# Reading a nanobody interface on YunG

The target is the protein YunG. Its binding site is a mostly helical surface that brings together both ends of the chain, and the binder is a 120-residue nanobody.

Target sequence: MTADFATPYVLYESLKSAWSSESSASWSTENPAKGQCSVTSLIVQDIFGGSILKTKTYGGTHFYNLIDGVRWDMTVSQFDRPIPFEDKPTTRDEAMADTSEPQYQALRYRLGI

Starting nanobody: EVQLVESGGGLVKPGGSLRLSCAASGFTGSFRIMAWFRQAPGKEREFVSAITLNGFTNYADSVKGRFTISRDNAKNSLYLQMNSLRAEDTAVYYCAAILIGPGARPKLYWGQGTLVTVSS

Predicted complex (target, then binder):
Amino acid sequence: MTADFATPYVLYESLKSAWSSESSASWSTENPAKGQCSVTSLIVQDIFGGSILKTKTYGGTHFYNLIDGVRWDMTVSQFDRPIPFEDKPTTRDEAMADTSEPQYQALRYRLGI
Amino acid sequence: EVQLVESGGGLVKPGGSLRLSCAASGFTGSFRIMAWFRQAPGKEREFVSAITLNGFTNYADSVKGRFTISRDNAKNSLYLQMNSLRAEDTAVYYCAAILIGPGARPKLYWGQGTLVTVSS
């Protein structure tokens, strides 16, 4: 399987300017991805389909994506050390419960989705 | 028949300026995220800058403060103002965009490129 790395890279660069305190209370200029994993995984799923994966970290449950058999973790930059990728399946409902509708809509707006 | 066509490339001396344009056509829907990439001879294509539909921007560290990305949503056009150009900015510059529209899987579309040469 051949991965298209340019598309996720463009998305990640755009997310860096789209993440805000409106999409996560933990947001900061020093760590813009902090607290953004659930809301970001929902939006990645909206755009590209696929499934949502989860793993446990020292900061709690971390959400990310599986797109065409490839792991996409757009918010991995929030961590200052490696995390275990357990790749456990989860649901959209579980990821949504980790964020809120206003935070989700805020990120959609700033990303232009 | 989606087309992205770049223009505005050319030869410029170090310290000079150029403005690149990209015209998009052949589609229904919106380019939600538009971007510039560049490729110098013998190097991999690298990210330059991106802009979202609502005007949120990001830049590669090597161009911050010198390049400004913008877009005109009514014309489906993308621009890159390049100031304080350096020899290392010499590359083919590519327009890229993510189209989200009915019946199509989102993907990155590419233009054919415009050459920028920064040389004495």

All structures and binding outcomes here are computed, not measured. Residues are numbered sequentially along each chain, not by an antibody scheme. Mutations are always in the binder, and each candidate is built from and compared with the reference, the best design so far.

## The CDR2 and CDR3 contacts

Q: Asn54 in CDR2 rests against target Tyr109 and hydrogen-bonds to its backbone, while Leu108 in CDR3 covers target Ala6 and Val10. What follows from Asn54 to His with Leu108 to Lys?

A: Predicted affinity falls sharply, and no reliable complex emerges. Lysine probably suits the nonpolar patch poorly, since burying a charge is costly, but histidine may also contribute.

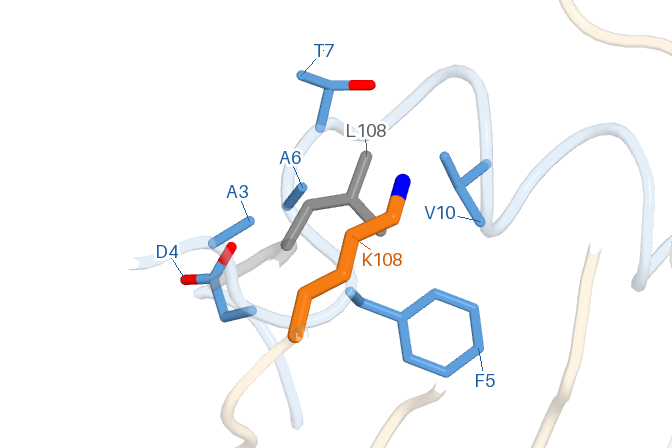
Leu108 to Lys near target Ala6, Thr7 and Val10, with the old side chain gray, the new one orange and target residues blue. Only one of the repeated predictions is pictured each time, with dashes for its possible hydrogen bonds; the text follows the consensus of the predictions, so the two can differ.

Q: Ile100 in CDR3 leans on target Ile47. What does Ile100 to Leu do?

A: Predicted binding is about the same, so the reference stays. Leu100 meets target Ile113 instead, and binder Phe37 reaches target Ala6. Binder Thr57 and Pro106 lose contact with target Ser17 and Ile47, respectively. The gains and losses appear to balance.

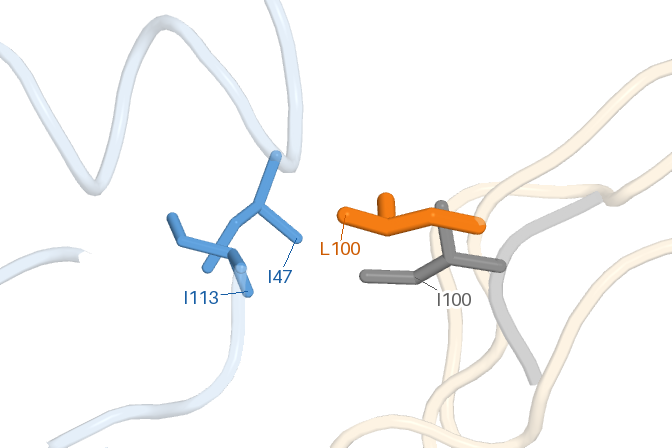
Ile100 to Leu, with target Ile47 and Ile113.

Q: Ile98 in CDR3 only grazes target Thr7 and Val10. How does Ile98 to Leu fare?

A: Predicted affinity rises, and Leu98 enters the reference. It merely brushes Thr7, but binder Ile33 trades target Leu111 for Val10, which binder Ala35 releases. The benefit may be indirect, with different branching letting the neighbours settle.

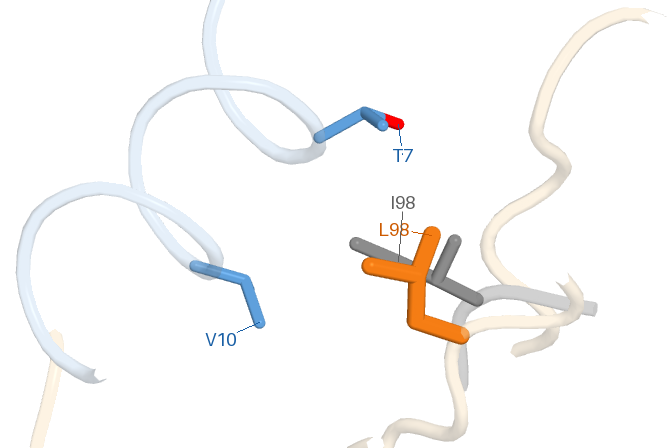
Ile98 to Leu, with target Thr7 and Val10.

## Around target Gly112, Ile47 and Phe48

Q: Leu53 in CDR2 skims target Gly112, and Pro106 in CDR3 sits against target Ile47 and Phe48. What comes of Leu53 to Phe with Pro106 to Leu?

A: Predicted binding is much weaker. Phe53 only skims target Leu111 and Gly112, while Leu106 keeps Ile47 but loses Phe48. Binder Ile33 and Ile100 also part from target Val10 and Ile47, respectively. Extra bulk at either position may disturb the fit.

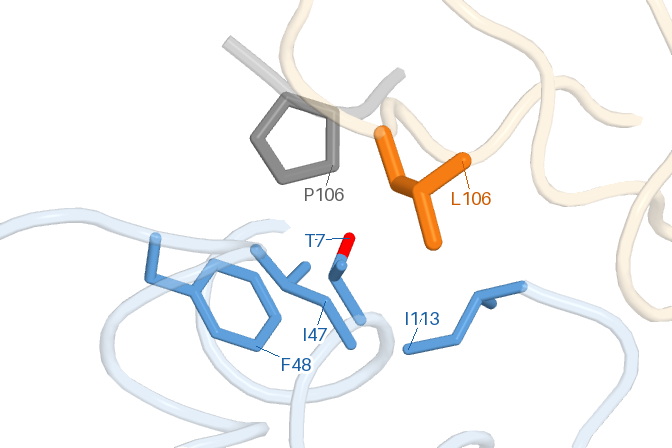
Pro106 to Leu, with target Ile47 and Phe48.

Q: Phe56 in CDR2 lies against target Tyr109 and Arg110. What if Phe56 to Tyr accompanies Leu53 to Asp, beside target Gly112?

A: The pair is computed to be highly unfavorable, with no dependable binding geometry. A carboxylate or hydroxyl might lose water without finding a partner, but there are no contacts to confirm this.

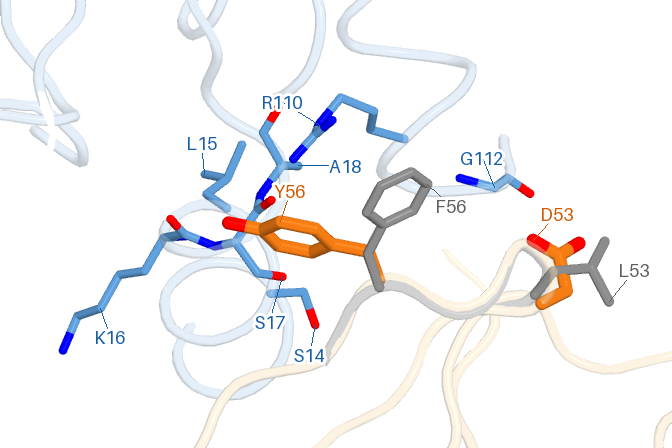
Phe56 to Tyr and Leu53 to Asp, overlaid on the reference pose near target Ser17, Arg110 and Gly112.

Q: With Leu53 close to target Gly112 and Ile100 on target Ile47, what is the effect of Leu53 to Ser plus Ile100 to Phe?

A: Predicted affinity falls. Ser53 hydrogen-bonds to the Gly112 backbone and Phe100 spans target Ile47 and Ile113, but binder Asn54 stops packing against target Tyr109. The new contacts apparently do not repay their cost.

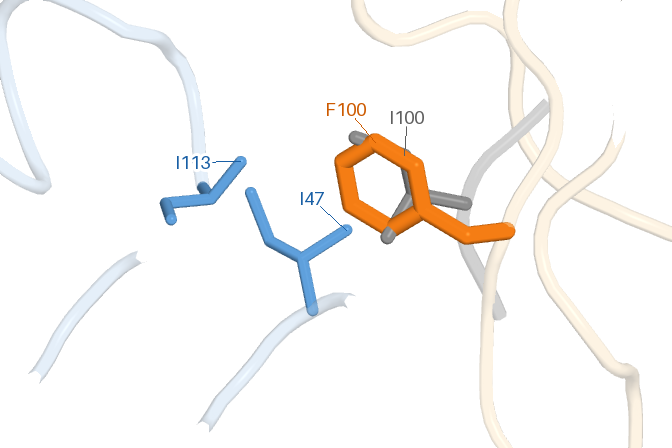
Ile100 to Phe, with target Ile47 and Ile113.

Q: Asn54 bonds to the backbone of target Tyr109, and Leu98 lightly touches target Thr7. What happens with Asn54 to Gln and Leu98 to Trp?

A: These mutations are predicted to impair binding severely, and the nanobody cannot be placed with confidence. Glutamine may overshoot the backbone partner, or tryptophan may crowd the target helix.

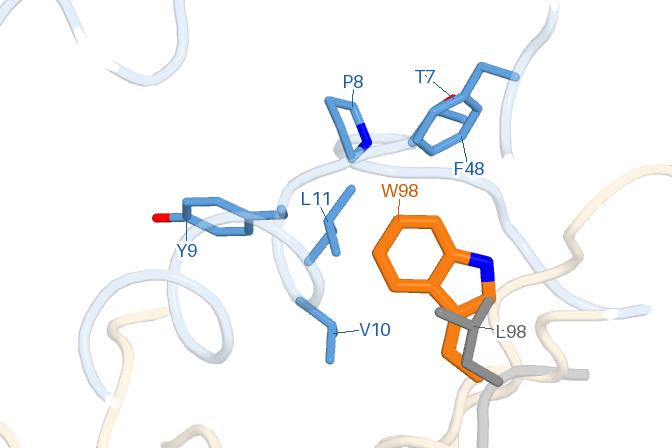
Leu98 to Trp, with target Thr7, Val10 and Leu11.

Q: Pro106 contacts target Ile47 and Phe48. What does Pro106 to Glu do alone?

A: Predicted affinity drops steeply, leaving no trustworthy pose. A likely cause is the carboxylate facing two hydrophobic side chains, which cannot replace the water it would shed.

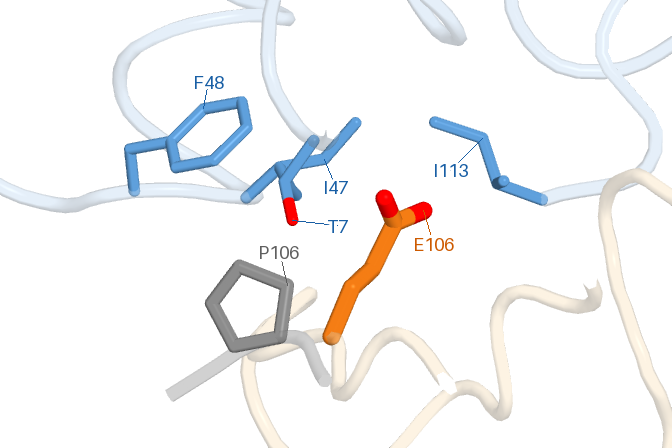
Pro106 to Glu, overlaid on the reference pose near target Ile47 and Phe48.

## The loop backbones

Q: The backbone of Thr57 in CDR2 hydrogen-bonds to target Ser17, whereas Gly101 in CDR3 has no steady partner. How do Thr57 to Ala and Gly101 to Arg perform?

A: Predicted binding is stronger, and both join Leu98 in the reference. Ala57 only grazes Ser17, and Arg101 makes no lasting target contact, so the contacts do not explain the gain.

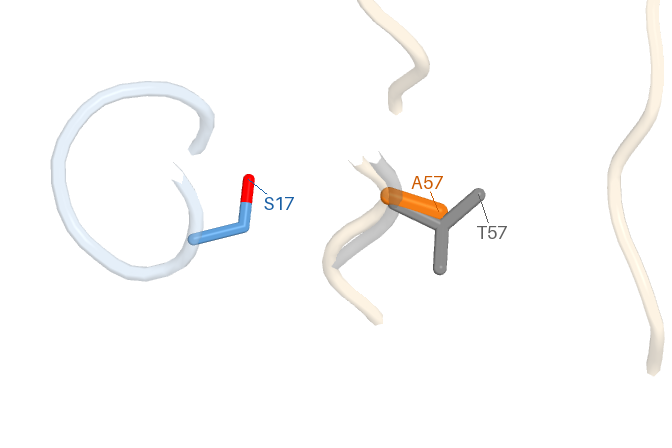
Thr57 to Ala, with target Ser17.

Q: Asn54 still engages target Tyr109, and Pro106 now touches target Thr7, Ile47 and Phe48. What results from Asn54 to Pro with Pro106 to Ala?

A: The pair is computed to be favorable, and both mutations are carried forward. Pro54 gives up the hydrogen bond but nestles against target Tyr109 and Gly112, while Ala106 retains Ile47 and Phe48. Proline may steady the CDR2 turn, although neither mutation can be credited separately.

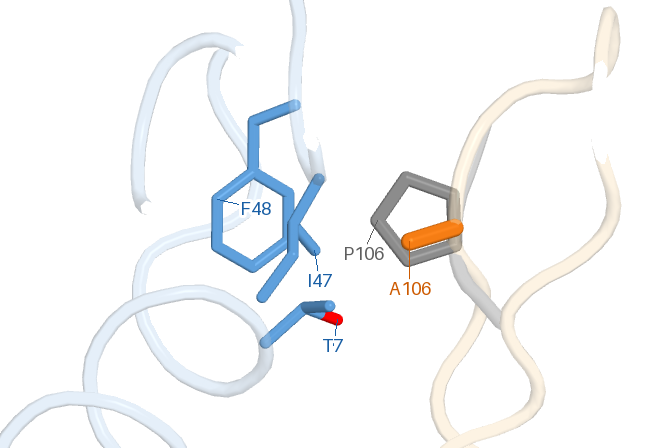
Pro106 to Ala, with target Thr7, Ile47 and Phe48.

## CDR2 and the target's terminal helices

Q: Asn58 in CDR2 hydrogen-bonds to both backbone and side chain of target Glu13 and touches target Lys16. Phe56 covers target Tyr109 and Arg110. What about Phe56 to Gln with Asn58 to Tyr?

A: Predicted binding is far weaker, with no convincing complex. Tyrosine probably cannot reproduce the compact amide's hydrogen bonds, and losing the ring at position 56 may add to the cost.

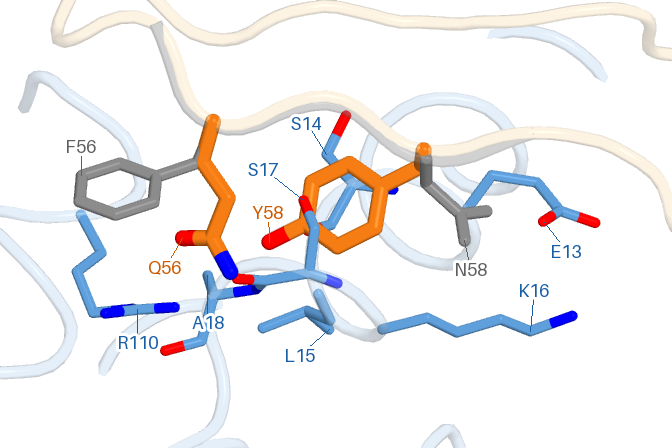
Asn58 to Tyr and Phe56 to Gln, overlaid on the reference pose near target Glu13, Lys16 and Arg110.

Q: Thr52 in CDR2 bonds to the backbone of target Arg110 and fits against Arg110 and Leu111. Leu108 rests on target Ala6, Thr7 and Val10. What do Thr52 to Ile and Leu108 to Lys bring?

A: Predicted affinity falls greatly, and the pose is uncertain. Isoleucine removes a hydrogen-bonding hydroxyl. Both candidates with Lys108 fare badly, which casts suspicion on that charge without isolating it.

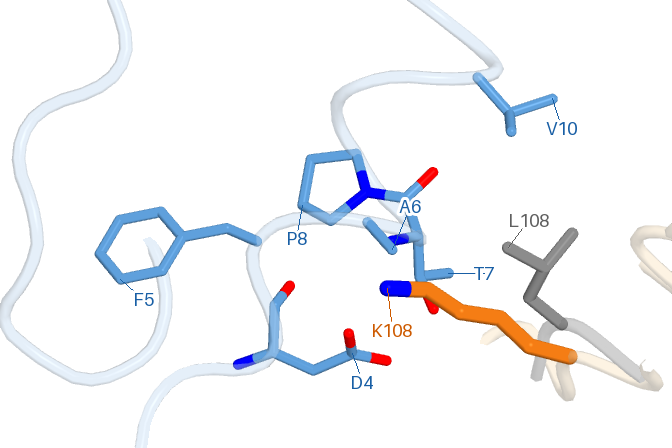
Leu108 to Lys, overlaid on the reference pose near target Ala6, Thr7 and Val10.

Q: Ala50 in CDR2 just reaches target Ser14, and Asn58 bonds to target Glu13. How does Ala50 to Gly with Asn58 to Arg compare?

A: The combination is predicted to impair binding. Gly50 has no steady contact. Arg58 replaces the amide's hydrogen bonds with a salt bridge to Glu13, but sits near the positive target Lys16. Repulsion may offset the attraction, and glycine may loosen the binder.

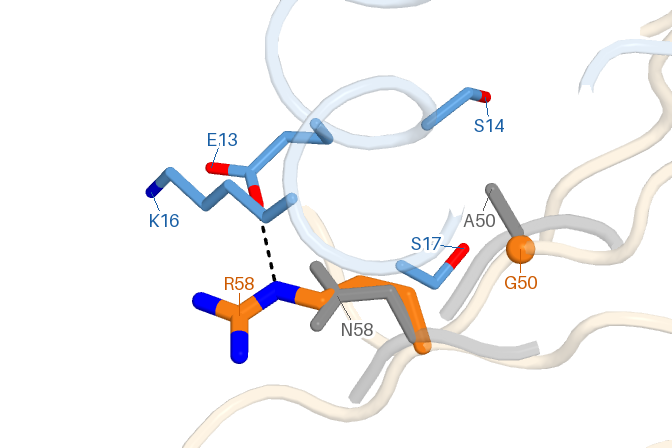
Asn58 to Arg and Ala50 to Gly, with target Glu13, Ser14 and Lys16.

Q: Leu53 brushes target Leu111 and Gly112, and Pro54 meets target Tyr109 and Gly112. What follows from Leu53 to Ile with Pro54 to Asn?

A: This is computed to be strongly unfavorable. Ile53 contacts Gly112, Asn54 regains its bond to Tyr109, and binder Ala106 adds a backbone hydrogen bond with target Ile47, but binder Thr52 loses its packing against target Arg110. The result fits a shaping role for Pro54, though the branching of Ile53 could also strain the loop.

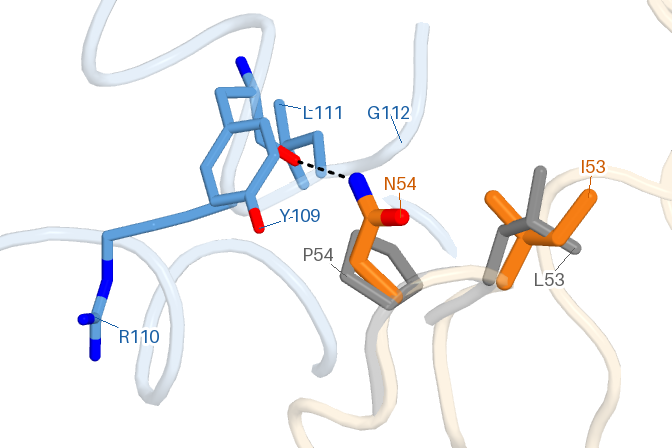
Pro54 to Asn and Leu53 to Ile, with target Tyr109, Arg110 and Gly112.

Q: Ala50 lies by target Ser14, and Phe56 on target Tyr109 and Arg110. What do Ala50 to Val and Phe56 to Asn do together?

A: Predicted affinity is essentially unchanged, and the reference stands. Val50 presses on target Glu13 and Ser14, and Asn56 bonds to the Arg110 backbone. In the binder framework, Glu44 and Arg45 bond to the backbone of target Met1, and Phe37 trades target Tyr9 for Ala6. These contacts may offset the packing that binder Thr52 loses at Arg110 and Pro54 at Tyr109.

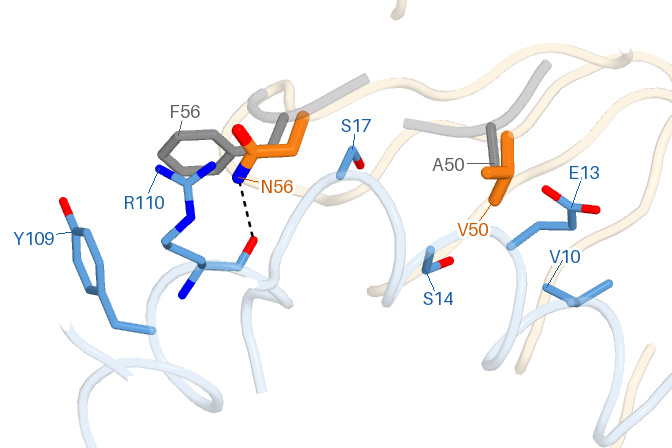
Phe56 to Asn and Ala50 to Val, with target Glu13, Ser14, Tyr109 and Arg110.

Q: Given its slight contact with target Ser14, what does mutating Ala50 to Asn do alone?

A: Predicted binding is much weaker. Yet Asn50 hydrogen-bonds to target Ser14 and the Val10 backbone and touches Glu13, while binder Ile33 gains target Leu11. The contacts alone do not explain the loss; burying a polar amide may cost more than its bonds return.

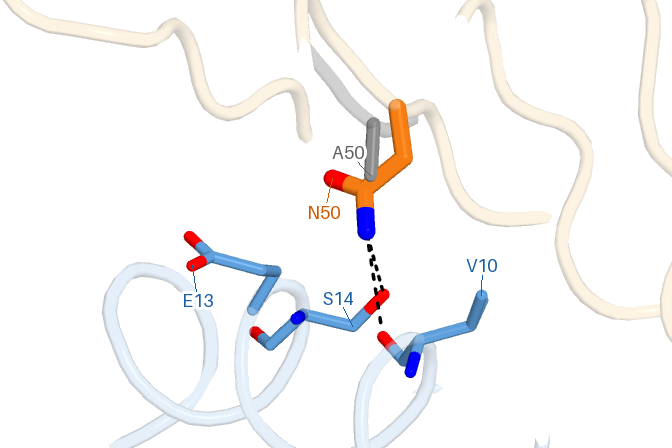
Ala50 to Asn, with target Val10, Glu13 and Ser14.

## The whole interface

The best design combines Asn54 to Pro, Thr57 to Ala, Ile98 to Leu, Gly101 to Arg and Pro106 to Ala. Its predicted binding is far stronger than the starting nanobody's, and its interface is modelled with confidence.

Final nanobody: EVQLVESGGGLVKPGGSLRLSCAASGFTGSFRIMAWFRQAPGKEREFVSAITLPGFANYADSVKGRFTISRDNAKNSLYLQMNSLRAEDTAVYYCAALLIRPGARAKLYWGQGTLVTVSS

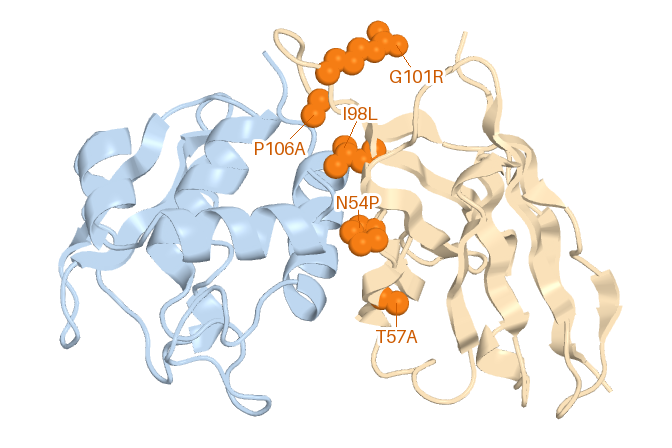
The final complex, with the target pale blue, the binder pale orange and side chains that differ from the start as orange spheres.

The predictions favor nonpolar coverage of the target's first helix, around Tyr9 and Val10, by binder Ile33, Phe37, Phe47 and Leu108, with leucine preferred at 98. Binder Ile100 covers target Ile47, and a compact alanine or proline at 106 suits Ile47 and Phe48. Binder Pro54 and Phe56 cover target Tyr109, though Asn56 is tolerated alongside Val50.

The favored polar links join binder Thr52 and Arg32 to the backbones of target Arg110 and Gly112, binder Asn58 to target Glu13, and binder Arg105 to target Asp68.

The predictions argue most clearly against Glu106 and Asn50 in the binder. Paired mutations also caution against Lys108, Trp98 and large replacements for Asn58. On this surface, extra hydrogen bonds alone do not ensure stronger predicted binding.